Substitutions in a minibinder against DinB

The surface that the binder covers on the damage-inducible protein DinB, from Alcaligenaceae, is mostly helical and mixes acidic, polar and nonpolar side chains. All structures and binding effects described here come from computational prediction, not from laboratory measurement.

Target sequence: MGSIDMFLRFSGYNRWMNERLYDVCSRLSEDELRLDMKSFFHSIHGTLNHILLADKVWLGRLTEQRFIVHSLDQTLYMDFPLLAQARMQTDLDIEHLVSELNPEDIEVPITYHSISENKQNTTTKGLILLHLFNHQTHHRGQITTMLIQLGYDYGNTDLMAMPSFKP

Starting binder, 75 residues: MEFTYETFKELYKGMSPEGKKELKKKLVEFLKENAEETGDKAFDSIDKEDLPDTISDLALYILFVRYLRANGLID

The starting binder cannot be placed on the target with confidence. Each variant is built on the running best and compared with it; substitutions always refer to the binder.

(1) For p.Glu2Tyr/p.Ile55Trp/p.Leu58Val/p.Leu63Pro, the predicted call is worse binding. The first two positions lie in loops and the others in helix 5, which proline could disrupt. Neither design has a reliable pose, so contacts offer no explanation.

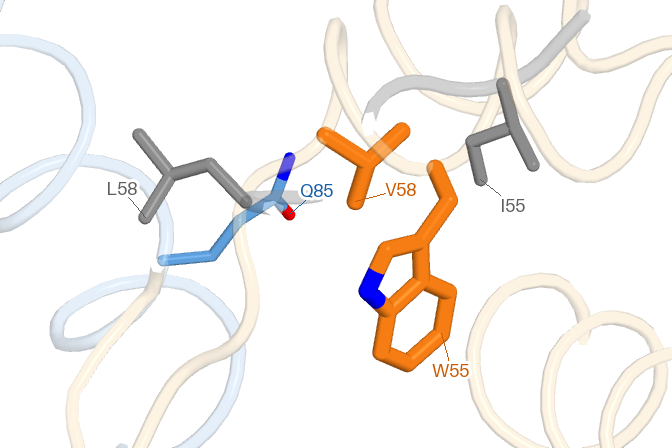
Close-up of p.Leu58Val/p.Ile55Trp near target Gln85, with the old binder laid onto the new pose, old side chains gray, new ones orange and target residues blue. The close-ups each come from a single predicted structure, whose polar contacts are dashed; the text counts only contacts that most of the models share.

(2) Applied to the running best, p.Ile46Leu/p.Ser56Leu is predicted to disfavor binding. One loop position changes its branching, and another trades a hydroxyl for nonpolar bulk. Placement remains uncertain, and the two effects cannot be separated.

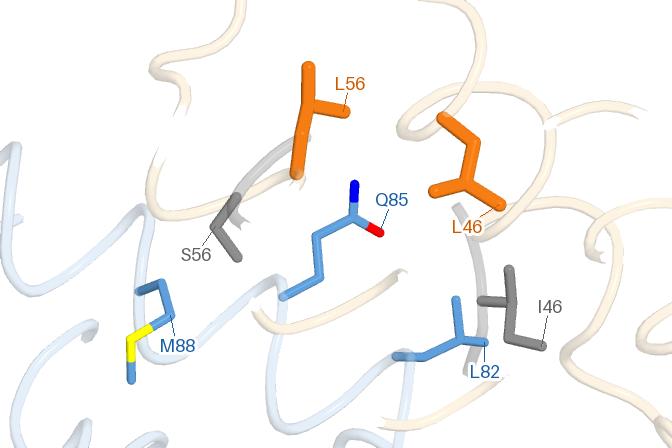
Substitutions p.Ser56Leu/p.Ile46Leu with target Leu82, Gln85 and Met88.

(3) Introducing p.Pro52Ile gives far tighter predicted binding. A confident pose emerges, although Ile52, in helix 4, makes no lasting target contact. Replacing proline frees the backbone and restores an amide hydrogen, which may help neighboring residues settle against the target. The substitution is carried forward.

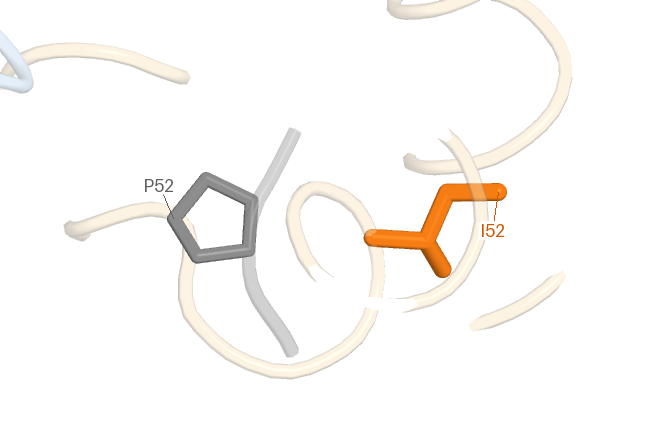
Substitution p.Pro52Ile, with the old binder laid onto the new pose and no target residue close enough to draw.

(4) With p.Asn34Gln, predicted affinity goes up. Asn34, in helix 2, hydrogen-bonds to target Asp79, whereas Gln34 only grazes it. The contacts do not explain the gain, though glutamine's greater preference for helices may contribute. Gln34 is kept.

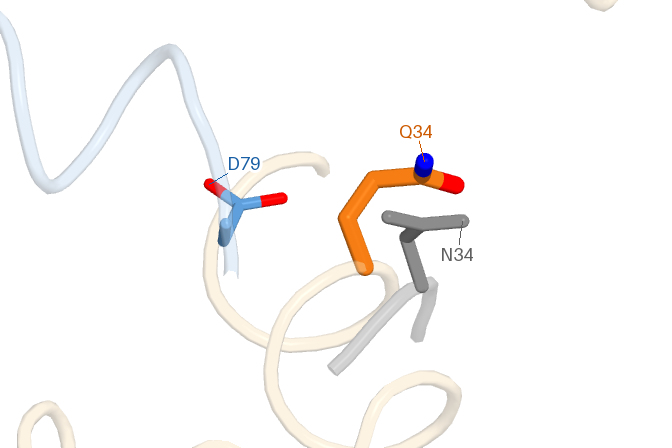
Substitution p.Asn34Gln beside target Asp79.

(5) The computed effect of p.Ile55Ala/p.Tyr61Arg on binding is strongly unfavorable. Loop residue 55 brushes target Gln85 both before and after. In helix 5, Tyr61 scarcely meets target Asp23 and Ser26, while Arg61 forms a salt bridge with the first and a hydrogen bond with the second. The added bonds evidently fail to offset some other cost, which could come from either substitution.

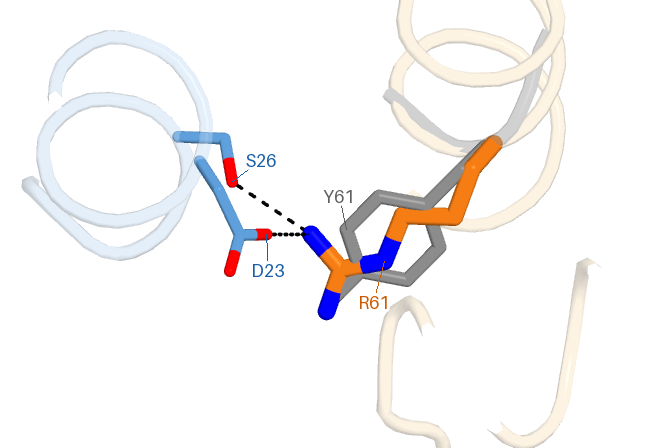
Substitution p.Tyr61Arg with target Asp23 and Ser26.

(6) In terms of predicted binding, p.Leu58Met is a step backward from the running best. Both side chains rest against target Glu19, Tyr22, Asp23 and Met88 from helix 5. Binder Tyr61 gains a hydrogen bond to Asp23, but binder Tyr5 loses its hydrogen bond and packing with Glu19, and binder Ile62 leaves target Ser26. The flexible methionine may shift its neighbors.

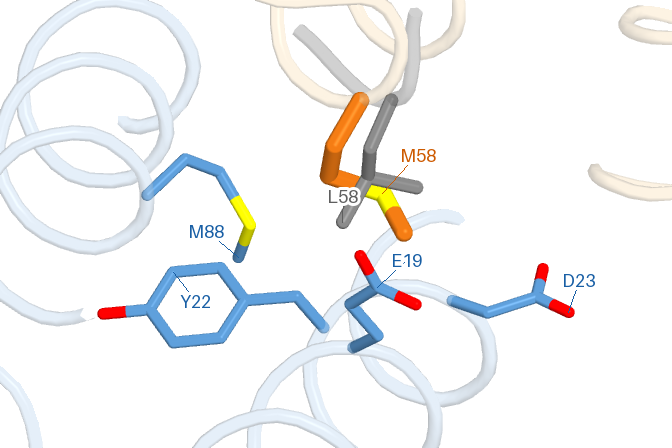
Substitution p.Leu58Met among target Glu19, Tyr22, Asp23 and Met88.

(7) For p.Tyr61His, the predicted call is worse binding. Histidine, like tyrosine, makes only glancing contact with target Asp23 and Ser26, while binder Phe43 loses its packing against target Leu82. Since both variants replacing Tyr61 fare worse, its larger ring may support the binder's own structure.

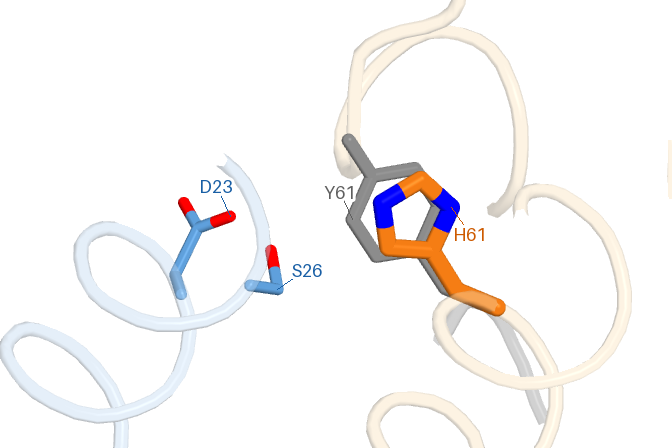
Substitution p.Tyr61His near target Asp23 and Ser26.

(8) Applied to the running best, p.Ala35Phe/p.Glu37Lys/p.Leu58Met/p.Ile62Leu is predicted to favor binding. In helix 2, Phe35 lies against target Asp79 and Leu82, where alanine only skimmed Asp79; residue 37 stays clear of the target. Met58 keeps its predecessor's partners, and so does Leu62, on target Ser26, Phe80 and Pro81. Binder Asp40 loses a hydrogen bond to the Asp79 backbone, and binder Ala42 and Phe43 release target Tyr77 and Leu82, respectively. The new aromatic packing plausibly helps, but no substitution is isolated. All four are carried forward, including Met58, which was unfavorable alone.

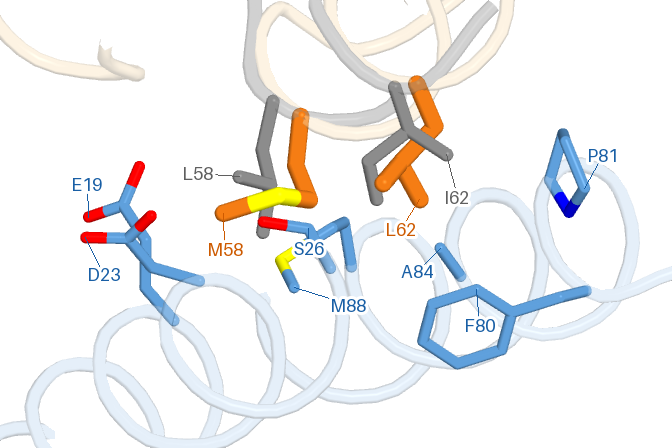
Substitutions p.Leu58Met/p.Ile62Leu with target Glu19, Asp23, Ser26, Phe80, Pro81, Ala84 and Met88.

(9) Introducing p.Phe3Leu/p.Ala42Ser gives tighter predicted binding. Neither position, one in a loop and one in helix 3, touches the target consistently before or after, so contacts leave the gain unexplained. Both substitutions are kept.

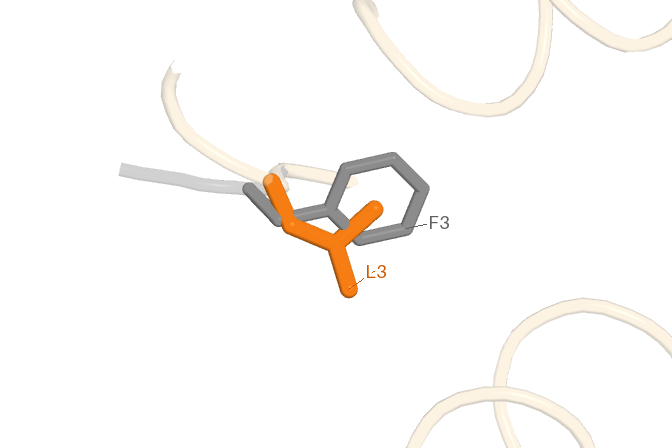
Substitution p.Phe3Leu, with no target residue near enough to draw.

(10) With p.Phe35Asp/p.Arg69Leu, predicted affinity drops steeply. The complex no longer has a dependable pose. Phe35 had covered target Asp79 and Leu82, whereas Arg69, in helix 5, had only brushed target Ser26. A carboxylate beside an acid and a leucine is a plausible mismatch, though losing arginine near an acidic surface may also matter.

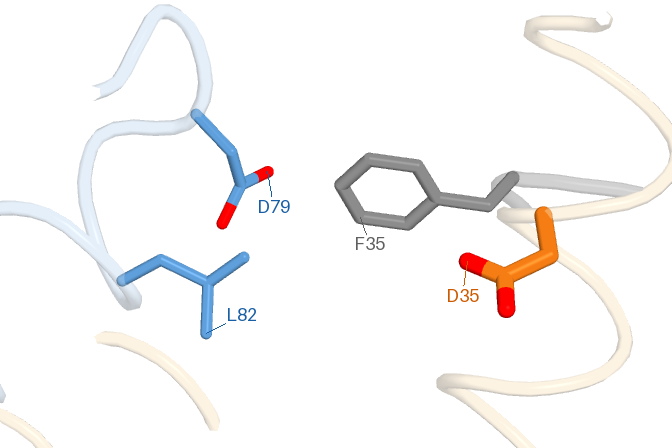
Substitution p.Phe35Asp near target Asp79 and Leu82, with the variant laid onto the earlier design's pose.

(11) The computed effect of p.Leu62Glu on binding is strongly unfavorable. Glutamate still sits against target Ser26, Phe80 and Pro81, probably paying to bury a charge in largely nonpolar surroundings. Binder Tyr5 trades its hydrogen bond to target Glu19 for a backbone-mediated one to Asp23, and binder Tyr61 gains packing and a hydrogen bond with Asp23, without rescuing the variant.

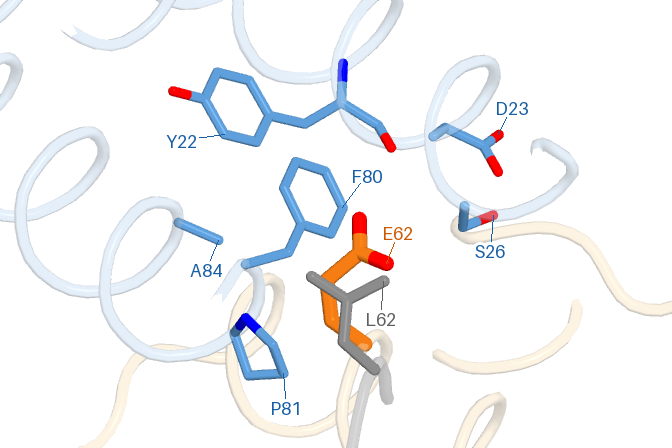
Substitution p.Leu62Glu with target Tyr22, Asp23, Ser26, Phe80, Pro81 and Ala84.

(12) In terms of predicted binding, p.Phe35Ala/p.Arg69His falls behind the running best. Alanine gives up the packing on target Asp79 and Leu82, histidine drops the faint contact with target Ser26, and binder Arg66 loses its salt bridge to target Glu30. This fits a role for a large nonpolar residue at position 35, but Arg69 again changes alongside it.

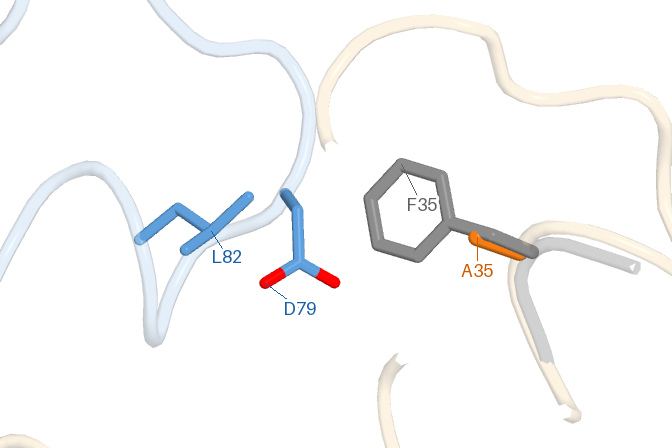
Substitution p.Phe35Ala near target Asp79 and Leu82.

(13) For p.Leu51Tyr, the predicted call is much worse binding. Leu51, in helix 4, packs against target Gln85; tyrosine reaches Leu82 as well. Binder Tyr61 and Arg69 gain hydrogen bonds to target Asp23 and the Ser26 backbone, respectively, but binder Tyr5 loses its bond to Glu19. The bulkier ring may push the binder out of its preferred position.

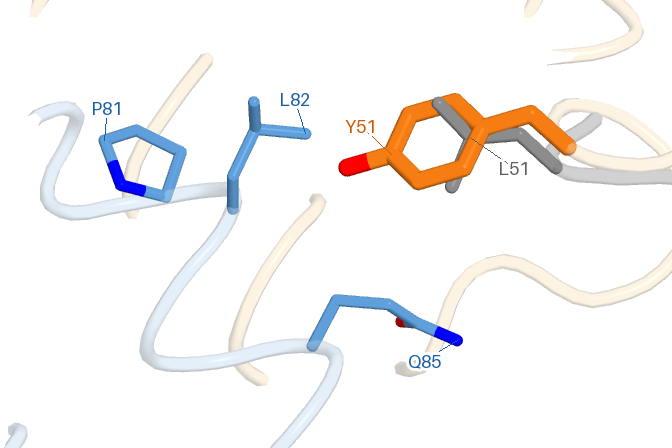
Substitution p.Leu51Tyr with target Pro81, Leu82 and Gln85.

(14) Applied to the running best, p.Leu62Pro is predicted to disfavor binding strongly. Proline retains target Ser26, Phe80 and Pro81 as partners but probably distorts helix 5. Binder Met58 moves off target Asp23 and onto Arg87, while binder Ala59 and Tyr61 settle on target Ala84 and Ser26. The binder's Tyr5 bond to Glu19 and Leu51 packing on Gln85 both disappear.

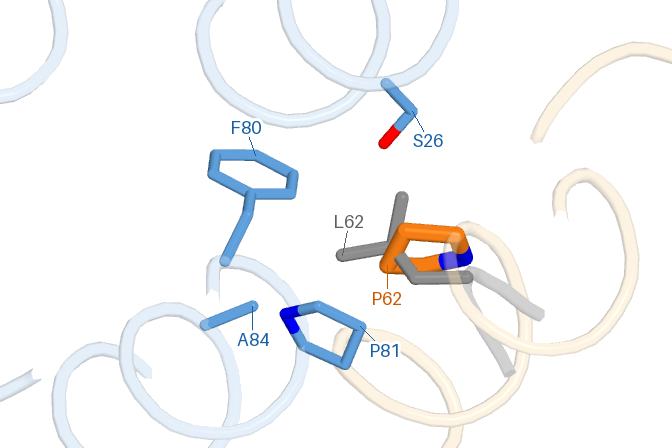
Substitution p.Leu62Pro with target Ser26, Phe80, Pro81 and Ala84.

(15) Introducing p.Asp53Ser leaves predicted binding about steady. Neither side chain at this helix 4 position engages the target persistently, so the charge appears dispensable. The running best retains Asp53.

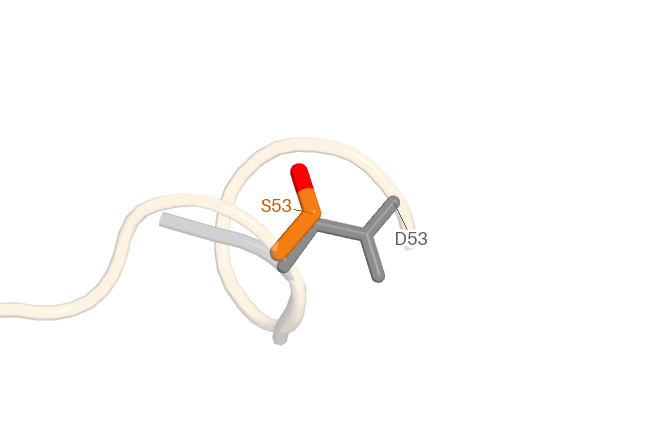
Substitution p.Asp53Ser, with no target residue close enough to show.

The best design overall is variant 9, with a confident modelled interface and far better predicted binding than the start. It carries p.Phe3Leu/p.Asn34Gln/p.Ala35Phe/p.Glu37Lys/p.Ala42Ser/p.Pro52Ile/p.Leu58Met/p.Ile62Leu.

Final binder: MELTYETFKELYKGMSPEGKKELKKKLVEFLKEQFEKTGDKSFDSIDKEDLIDTISDMALYLLFVRYLRANGLID

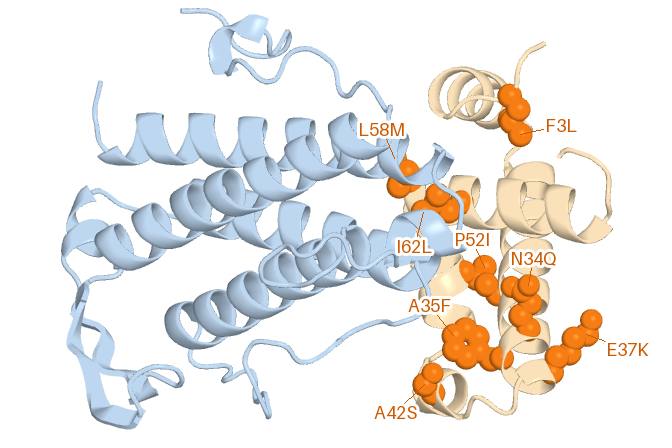
The whole final complex, with the target pale blue, the binder pale orange and side chains that differ from the start as orange spheres.

Against this target, the predictions favor nonpolar packing bordered by polar anchors. Binder Leu31, Phe35 and Ile46 cover target Leu82. From helix 5, Met58 lies across target Glu19, Tyr22, Asp23 and Met88, Leu62 meets Ser26, Phe80 and Pro81, and Leu63 adds to the packing on Pro81. Target Gln85 receives packing from binder Leu51 and Ala59 and hydrogen bonds from Thr54 and Ser56. Binder Arg66 forms salt bridges with target Glu30 and Asp79, and binder Tyr5 hydrogen-bonds to Glu19, a bond lost in several poorer variants. Many of these roles rest on the modelled structure alone.

Single substitutions favor leucine over tyrosine at binder position 51, leucine over glutamate or proline at 62, isoleucine over proline at 52, glutamine over asparagine at 34 and tyrosine over histidine at 61. Support for a large nonpolar residue at 35 comes only from combined changes, and methionine at 58 has no demonstrated benefit of its own. The predictions advise against burying charge beside target Phe80 and Pro81, placing proline within helix 5, or adding polar contacts at the expense of the existing fit.